Researcher: A tryptophan stands out in the helical patch that this antibody Fv faces on a bacterial CheY-subfamily protein.

The target is: MYKVLVAEDSTVDAKYIESILKEGEYNIIFAKDGEETENLLKNENFDLIILDVVMPKKNGFQICREIKKNDKTKNIPVILVTSKKEEADKFWGKMQGADEYITKPFEPIDLLVAIKKCLKK

The starting Fv is: VH: QVQLQQSGPRLVRPSQTLSLTCAISGDSLTTEGAVWSWIRQSPSRGLEWLGRTYFVSKFVNDYAVSVKSRITVNPDTSRNQFTLQLNSVTPEDTALYYCARLYGTVEDGGLYFDYWGQGTLVTVSS VL: QSALTQPASVSGSPGQSITISCTGTSSDIGGYDEVSWYQQHPDKAPKVLLYEVSKRPSGVSSRFSGSKSGNTASLTISGLQAEDQADYHCSSLGDNFLMVFGGGTKLTVL

Here is the predicted structure of the unmutated complex.
């Protein structure tokens, strides 16, 4: 049973991600903004982080960078999922240490393949 | 090691186009994680980032809002150089111009300008 | 349009410690640890002293140290020497991953 943090401020998108993961071996914890995401990362351990870039209070690029610089969390895979789809956004997302980058809208298989790549290690 | 060699005119008339070239040796324009930048310096503004080019699947350019309507940065892979073109210059564009490489990787964790050209003082005057 | 605020000048005597501040916003210094400091002697290009707030590249003296609190980054130079007389520039990652600079600080060694 993998513990997964899903940081997403859109209820529709959060439910979409939940429905994709519902049949798998995942224990999902949700966060709706960057501050809640940071608090959960301080207080709990996760096997995977699915992180929307565009969120209130602290954006997902900032959070991804902090995850990858912190000794406690730097080895946790991070999947960025976002409406930001320009080549520049993908470049800078990888520069923040993201393991996978998925643009919205996405198919369930896109997320499931990314998760499998991240947890294979 | 990596060297950035600048060239171009030092005097430009108002309303004309400022054009500078930065030639790269010891590295490639397409090096993963490298961002090739133009920066200028004046007493009134200090260091001012102007624009950049970097390679993903193709070259991407980003420009400072203050000059966005007038600037072009052109990569040239065959000569391993990149140019700055600033149109419609005024005396306020008088500055010391630098090209520089911004570099960083996930493993480094840092982004900073590690190599700079020698600088070109460009005067915009009639 | 200066993104980051530095004092225009600071001064100190040989052997003292001095600190140069660099203040931004939650969108740059407060939001990212991509804070760098550059030393610039007259007629020379800037040279990096610190990156990622406090990390020193190889060859940079341990007399240069850095820190950050909230939206303010600080460069501290301990054991001040005559050759430290220079301009000092801070930079940070900002909105849209554009690097932004402070206005620069002239350090005078008395």
């Amino acid at each position: 049973m993998y513990k997964v943090l899903v940081a997403e401020d859109s209820t529709v998108d959060a439910k979409y991600i939940e429905s994709i993961l519902k049949e798998g071996e995942y224990n999902i914890i949700f966060a709706k903004d960057g501050e809640e995401t940071e608090n959960l990362l301080k207080n709990e351990n996760f096997d995977l982080i699915i992180l929307d870039v565009v969120m209130p209070k602290k954006n997902g690029f900032q959070i991804c960078r902090e995850i990858k610089k912190n000794d406690k969390t730097k080895n946790i895979p991070v999947i960025l999922v976002t409406s930001k789809k320009e080549e520049a956004d993908k470049f800078w997302g990888k520069m923040q240490g993201a393991d996978e980058y998925i643009t919205k809208p996405f198919e369930p298989i896109d997320l499931l393949v990314a998760i499998k790549k991240c947890l294979k290690k | 090691q990596v060297q950035l060699q600048q060239s171009g005119p030092r005097l430009v008339r108002p309303s004309q186009t400022l054009s500078l070239t930065c030639a790269i040796s010891g590295d490639s324009l397409t090096t993963e994680g490298a961002v090739w930048s133009w920066i200028r310096q004046s007493p009134s503004r200090g260091l001012e980032w102007l624009g950049r080019t970097y390679f993903v699947s193709k070259f991407v350019n980003d420009y400072a809002v203050s000059v966005k309507s007038r600037i072009t940065v052109n990569p040239d892979t065959s000569r391993n150089q990149f140019t700055l073109q600033l149109n419609s210059v005024t005396p306020e564009d008088t500055a010391l111009y630098y090209c520089a490489r911004l570099y960083g990787t996930v493993e480094d964790g840092g982004l900073y300008f590690d190599y700079w050209g020698q600088g070109t003082l460009v005067t915009v005057s009639s | 349009q200066s993104a980051l605020t530095q004092p225009a000048s600071v001064s100190g005597s040989p052997g003292q410690s001095i600190t140069i501040s660099c203040t931004g916003t939650s969108s740059d210094i407060g939001g990212y640890d991509e804070v760098s400091w550059y030393q610039q002697h007259p007629d020379k290009a800037p040279k990096v002293l610190l990156y990622e707030v406090s990390k020193r590249p190889s060859g940079v003296s341990s007399r240069f140290s850095g820190s950050k609190s909230g939206n303010t980054a600080s460069l501290t130079i301990s054991g001040l020497q005559a050759e430290d007389q220079a301009d000092y520039h801070c930079s940070s990652l900002g909105d849209n991953f554009l690097m932004v600079f402070g206005g620069g600080t002239k350090l005078t060694v008395l």

With each chain numbered sequentially, how do they meet?

Modeller: Every structure and binding change here is a computed prediction, not an observation. That tryptophan, target W92, lies against heavy V35, R52, Y54 and L111 and light F97. Target F61, F91 and M95 extend the nonpolar surface, while target R65 and K69 add positive charge, met by light E34 and E52.

Researcher: What happens with heavy Y54H and heavy V106I?

Modeller: The mutant ranks far lower than the start. Heavy Y54, in CDR-H2, rests on target F91 and W92 and hydrogen-bonds to W92; heavy V106, in CDR-H3, touches target G97. Histidine may cover the aromatics poorly, but the mutant has no reliable pose, and the two effects cannot be separated.

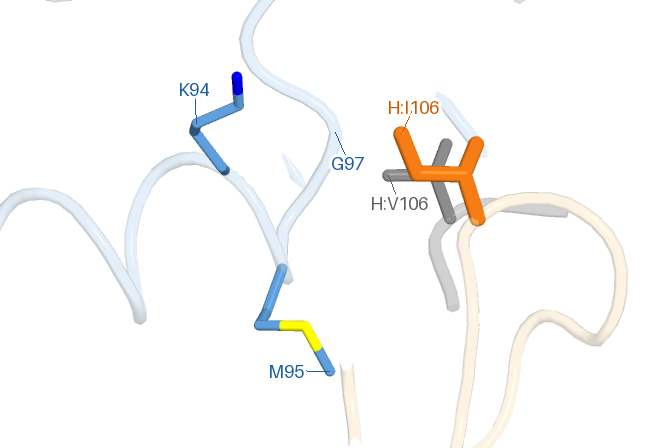
Heavy V106I is laid onto the earlier pose near target K94, M95 and G97, with the old side chain gray, the new orange and target residues blue. Each close-up shows one of several predicted models, with close polar atoms joined by dashes; the text goes by what most predictions agree on, which may be fewer bonds.

Researcher: And heavy R52K with light L93D?

Modeller: They are predicted to be very harmful. Heavy R52, in CDR-H2, lies against target W92, and light L93, in CDR-L3, grazes target Q96. The new contacts are uncertain; losing arginine's flat guanidinium group or introducing an acid could each be costly.

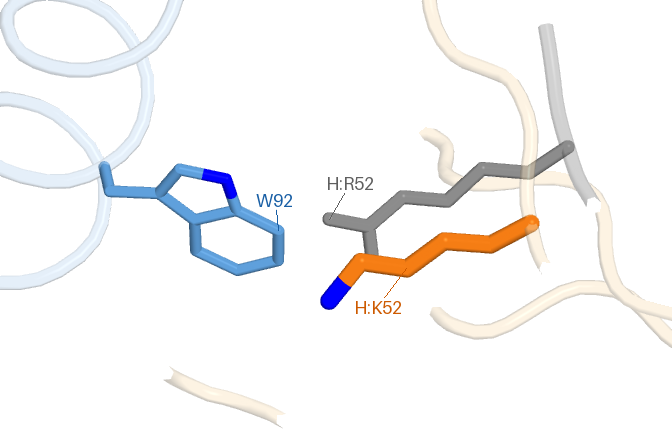
Heavy R52K is shown with target W92.

Researcher: What about heavy G33D with light F97L?

Modeller: The modelled interaction gets weaker. Heavy G33, in CDR-H1, only brushes target F91 and M95, whereas light F97, in CDR-L3, meets target F61, W92 and Q96. Without a dependable pose, I can only suspect the lost ring or the charge beside nonpolar residues.

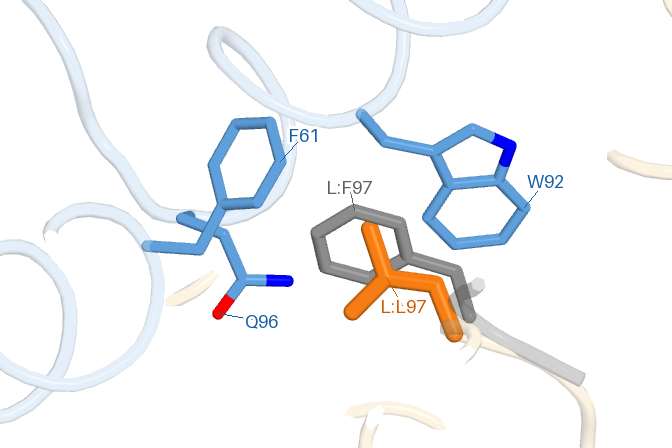
Light F97L is shown with target F61, W92 and Q96.

Researcher: How does heavy G33I fare?

Modeller: It ranks about level, so the start remains the running best. Isoleucine settles against target M95, which glycine hardly reaches. Other contacts form too, but the heavy G109 backbone loses its hydrogen bond to target K69, so gains and losses may cancel.

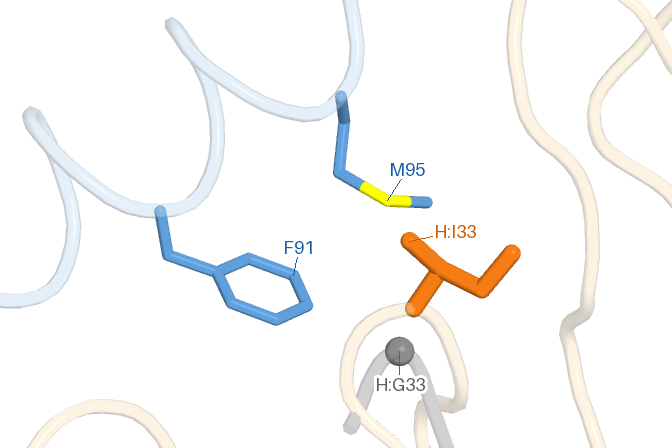
Heavy G33I appears beside target F91 and M95.

Researcher: And heavy V106P with light Y32W?

Modeller: This pair ranks higher and becomes the running best. Proline keeps valine's contact with target G97 and may stiffen CDR-H3. In CDR-L1, tryptophan retains tyrosine's contact with target Q62 and also reaches F61, plausibly through its larger ring system. Heavy V56 now touches target E87, and the light G31 backbone hydrogen-bonds to target Q62. Neither mutation can be credited alone.

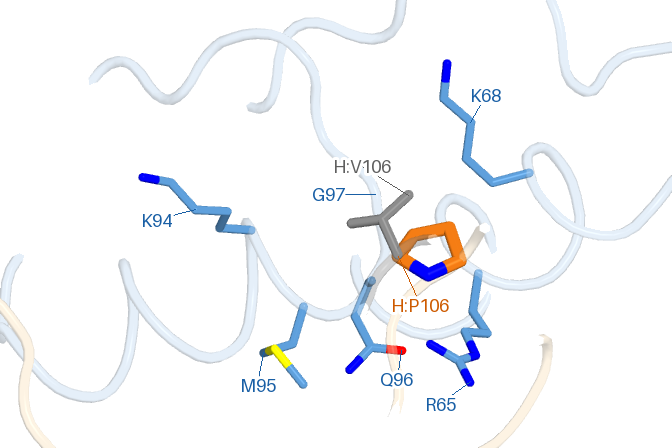
Heavy V106P is shown with target residues including M95, Q96 and G97.

Researcher: What do heavy G104D and heavy G109Y do in CDR-H3?

Modeller: The calculation strongly disfavors them. Heavy G104 just skims target M95; aspartate presses against it and forms a salt bridge with target R65. Heavy Y109 preserves glycine's backbone hydrogen bond to R65, while heavy S57 loses its bond to target E87. These contacts hardly explain so large a drop; perhaps the loop needs a glycine's flexibility.

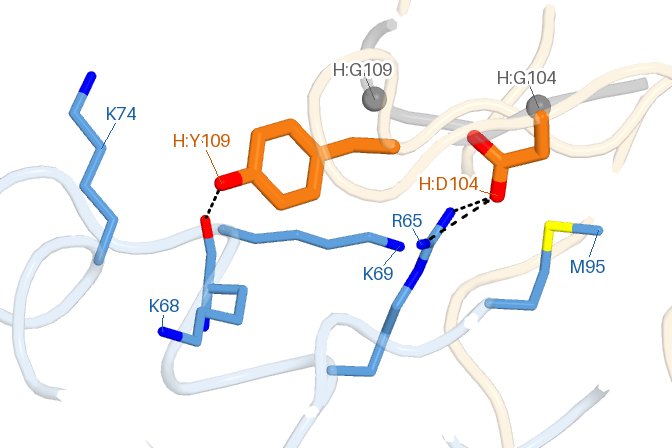
Heavy G109Y and G104D appear with target residues including R65, K69 and M95.

Researcher: What about heavy A34I with light E52I?

Modeller: That is expected to hurt. Heavy A34, in CDR-H1, grazes target F91, while isoleucine makes no lasting contact. In CDR-L2, light E52's salt bridge to target K69 gives way to faint contact with R65 and K69. The heavy D108 backbone gains a hydrogen bond to K69, and heavy S57 loses its bond to target E87. The missing charge pair is a plausible cause, though not an isolated one.

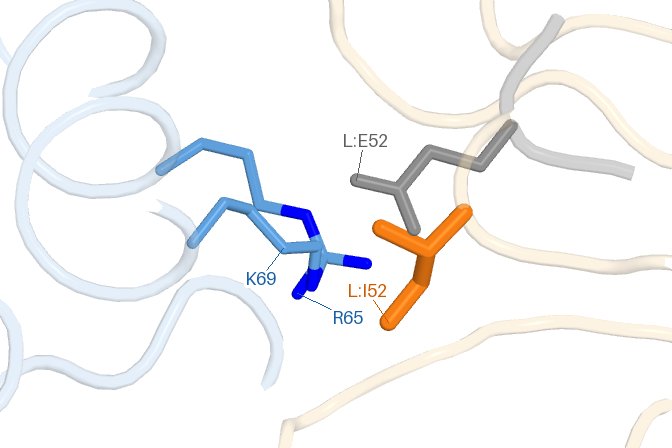
Light E52I is shown with target R65 and K69.

Researcher: And heavy R52Y with heavy Y54N?

Modeller: The modelled interaction gets much weaker. In the running best, both original residues meet target W92, and heavy Y54 also covers target A88 and F91. The mutant cannot be placed reliably, but it probably disturbs the fit around that tryptophan.

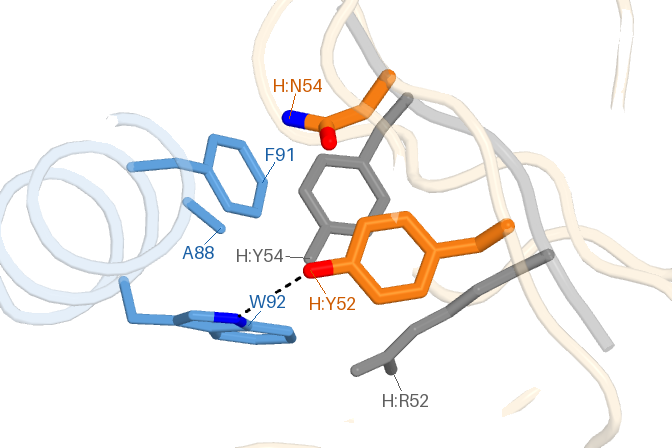
Heavy Y54N and R52Y appear with target A88, F91 and W92.

Researcher: How about heavy V56I with light F97Y?

Modeller: They are predicted to be harmless, without a gain, and are not kept. In CDR-H2, isoleucine touches target E87 and F91 just as valine does. Light Y97 keeps target F61 and W92, trades Q96 for A88 and D89, and hydrogen-bonds to D89. Contacts elsewhere shift both ways, including heavy Y54 losing its packing against target A88 and W92, which may offset the additions.

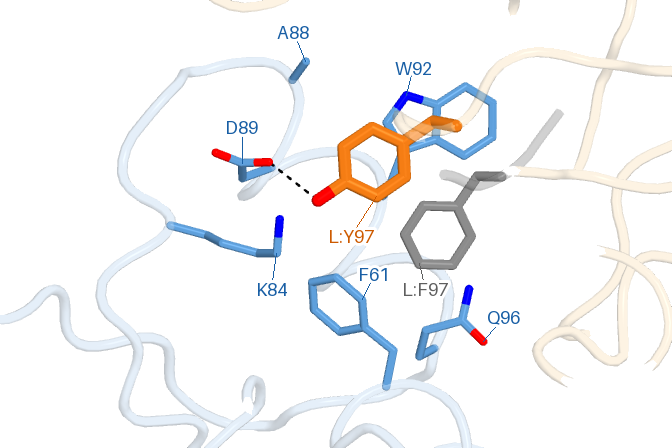
Light F97Y is shown with target residues including F61, D89 and W92.

Researcher: What does heavy Y54W do?

Modeller: It ranks far below the running best, and its pose is unresolved. Tyrosine fits against target A88, F91 and W92 while hydrogen-bonding to W92. Since the histidine and asparagine mutants also fall, albeit with partner mutations, I infer that tyrosine's particular shape and hydroxyl matter more than bulk.

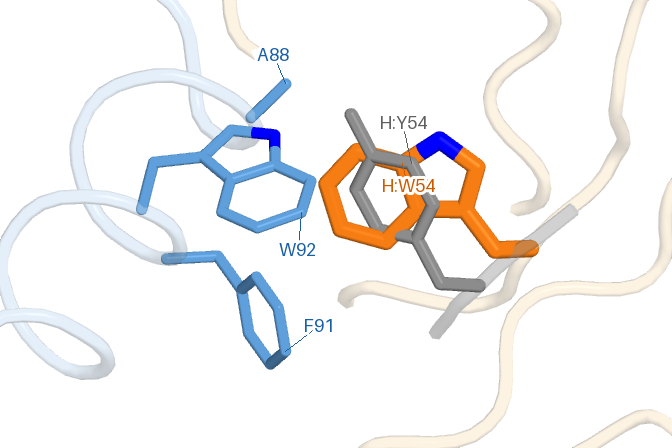
Heavy Y54W appears beside target A88, F91 and W92.

Researcher: And heavy G33L with heavy G110S?

Modeller: The modelled interaction is essentially unchanged, and neither is carried forward. Leucine turns glycine's glancing contacts into packing against target F91, K94 and M95. In CDR-H3, serine loses glycine's faint touch on target R65. As with isoleucine, filling heavy position 33 brings no evident benefit.

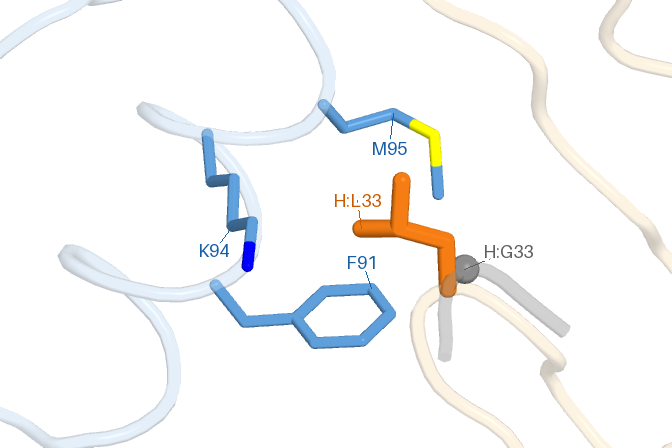
Heavy G33L is shown with target F91, K94 and M95.

Researcher: What about heavy R52K alone?

Modeller: It is expected to hurt badly, so the earlier drop does not require light L93D. Arginine lies against target W92, while lysine yields no trustworthy pose. Both are positive, which suggests that the flat guanidinium group matters, perhaps by stacking on the indole ring.

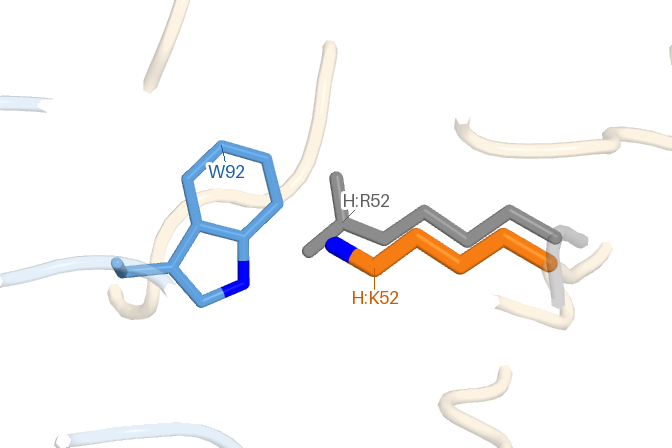
Heavy R52K appears beside target W92.

Researcher: How do heavy Y112N and light E34Y fare?

Modeller: The calculation favors them, making this the running best. Heavy position 112, in CDR-H3, has no stable target contact before or after. In CDR-L1, tyrosine gives up glutamate's salt bridges to target R65 and K69, but still leans on R65 and adds packing and a hydrogen bond to target Q96. Light D33 now pairs with R65, possibly compensating, while heavy P106 reaches target M95 and heavy L111 meets target W92. The asparagine could contribute indirectly, so the credit stays with the pair.

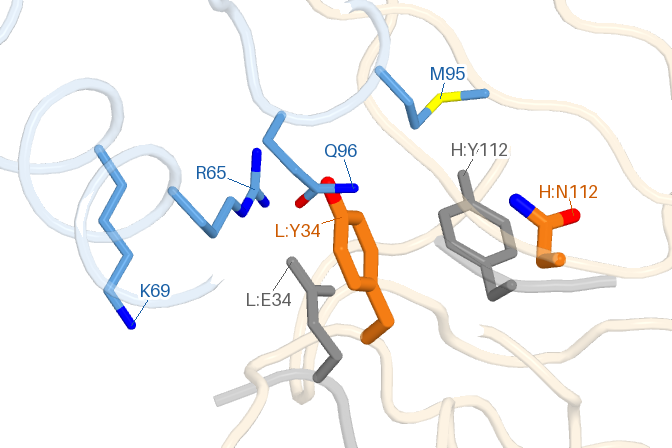
Light E34Y and heavy Y112N are shown with target R65, K69, M95 and Q96.

Researcher: And heavy V35L, in CDR-H1?

Modeller: It is predicted to be helpful and is kept. Valine touches target F91 and W92, leucine only W92. Heavy Y54 also loses contact with target A88, and heavy S57 its hydrogen bond to target E87. Leucine may fit W92 more snugly, but the contacts do not explain the gain.

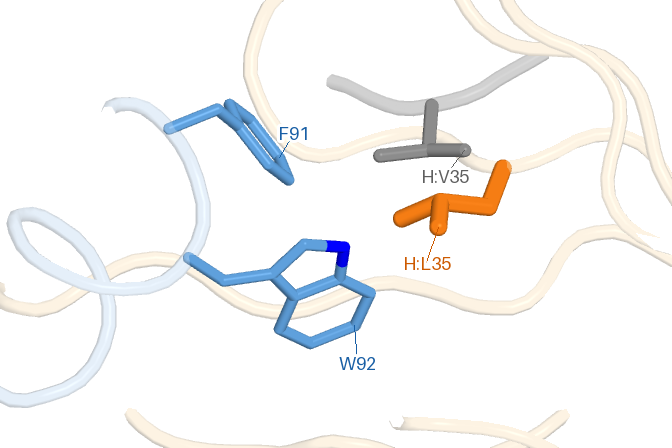
Heavy V35L appears with target F91 and W92.

Researcher: Which design is best overall?

Modeller: The one carrying heavy V35L, V106P and Y112N with light Y32W and E34Y. It ranks far higher than the start, with a confidently predicted interface.

Its sequence is: VH: QVQLQQSGPRLVRPSQTLSLTCAISGDSLTTEGALWSWIRQSPSRGLEWLGRTYFVSKFVNDYAVSVKSRITVNPDTSRNQFTLQLNSVTPEDTALYYCARLYGTPEDGGLNFDYWGQGTLVTVSS VL: QSALTQPASVSGSPGQSITISCTGTSSDIGGWDYVSWYQQHPDKAPKVLLYEVSKRPSGVSSRFSGSKSGNTASLTISGLQAEDQADYHCSSLGDNFLMVFGGGTKLTVL

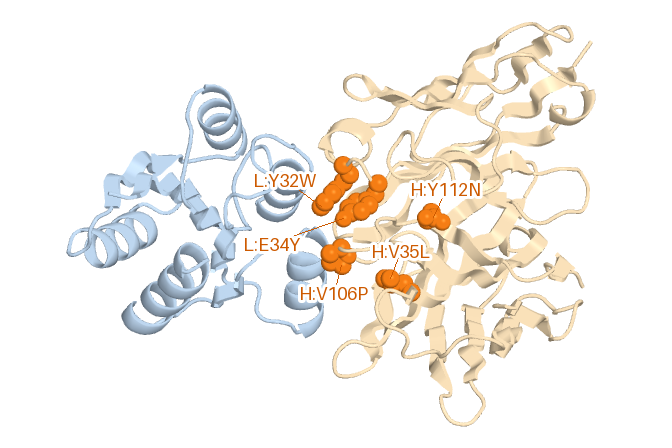
The whole final complex shows the target in pale blue and the binder in pale orange, with side chains that differ from the start as orange spheres.

Researcher: So what does this target want from a binder?

Modeller: The predictions favor surrounding target W92 with arginine at heavy 52, a hydrogen-bonding tyrosine at heavy 54, leucines at heavy 35 and 111, and probably an aromatic ring at light 97. As parts of paired mutations, they favor proline at heavy 106, beside target M95, and large aromatics at light 32 and 34, across target F61, Q62, R65 and Q96. Acids at light 33 and 52 answer target R65 and K69.

They disfavor replacing heavy R52 or Y54, even with similar side chains, and exchanging heavy G104 and G109 together for larger residues. Less certainly, they disfavor removing the charge at light 52. Extra contact alone, as at heavy 33, is not expected to strengthen binding.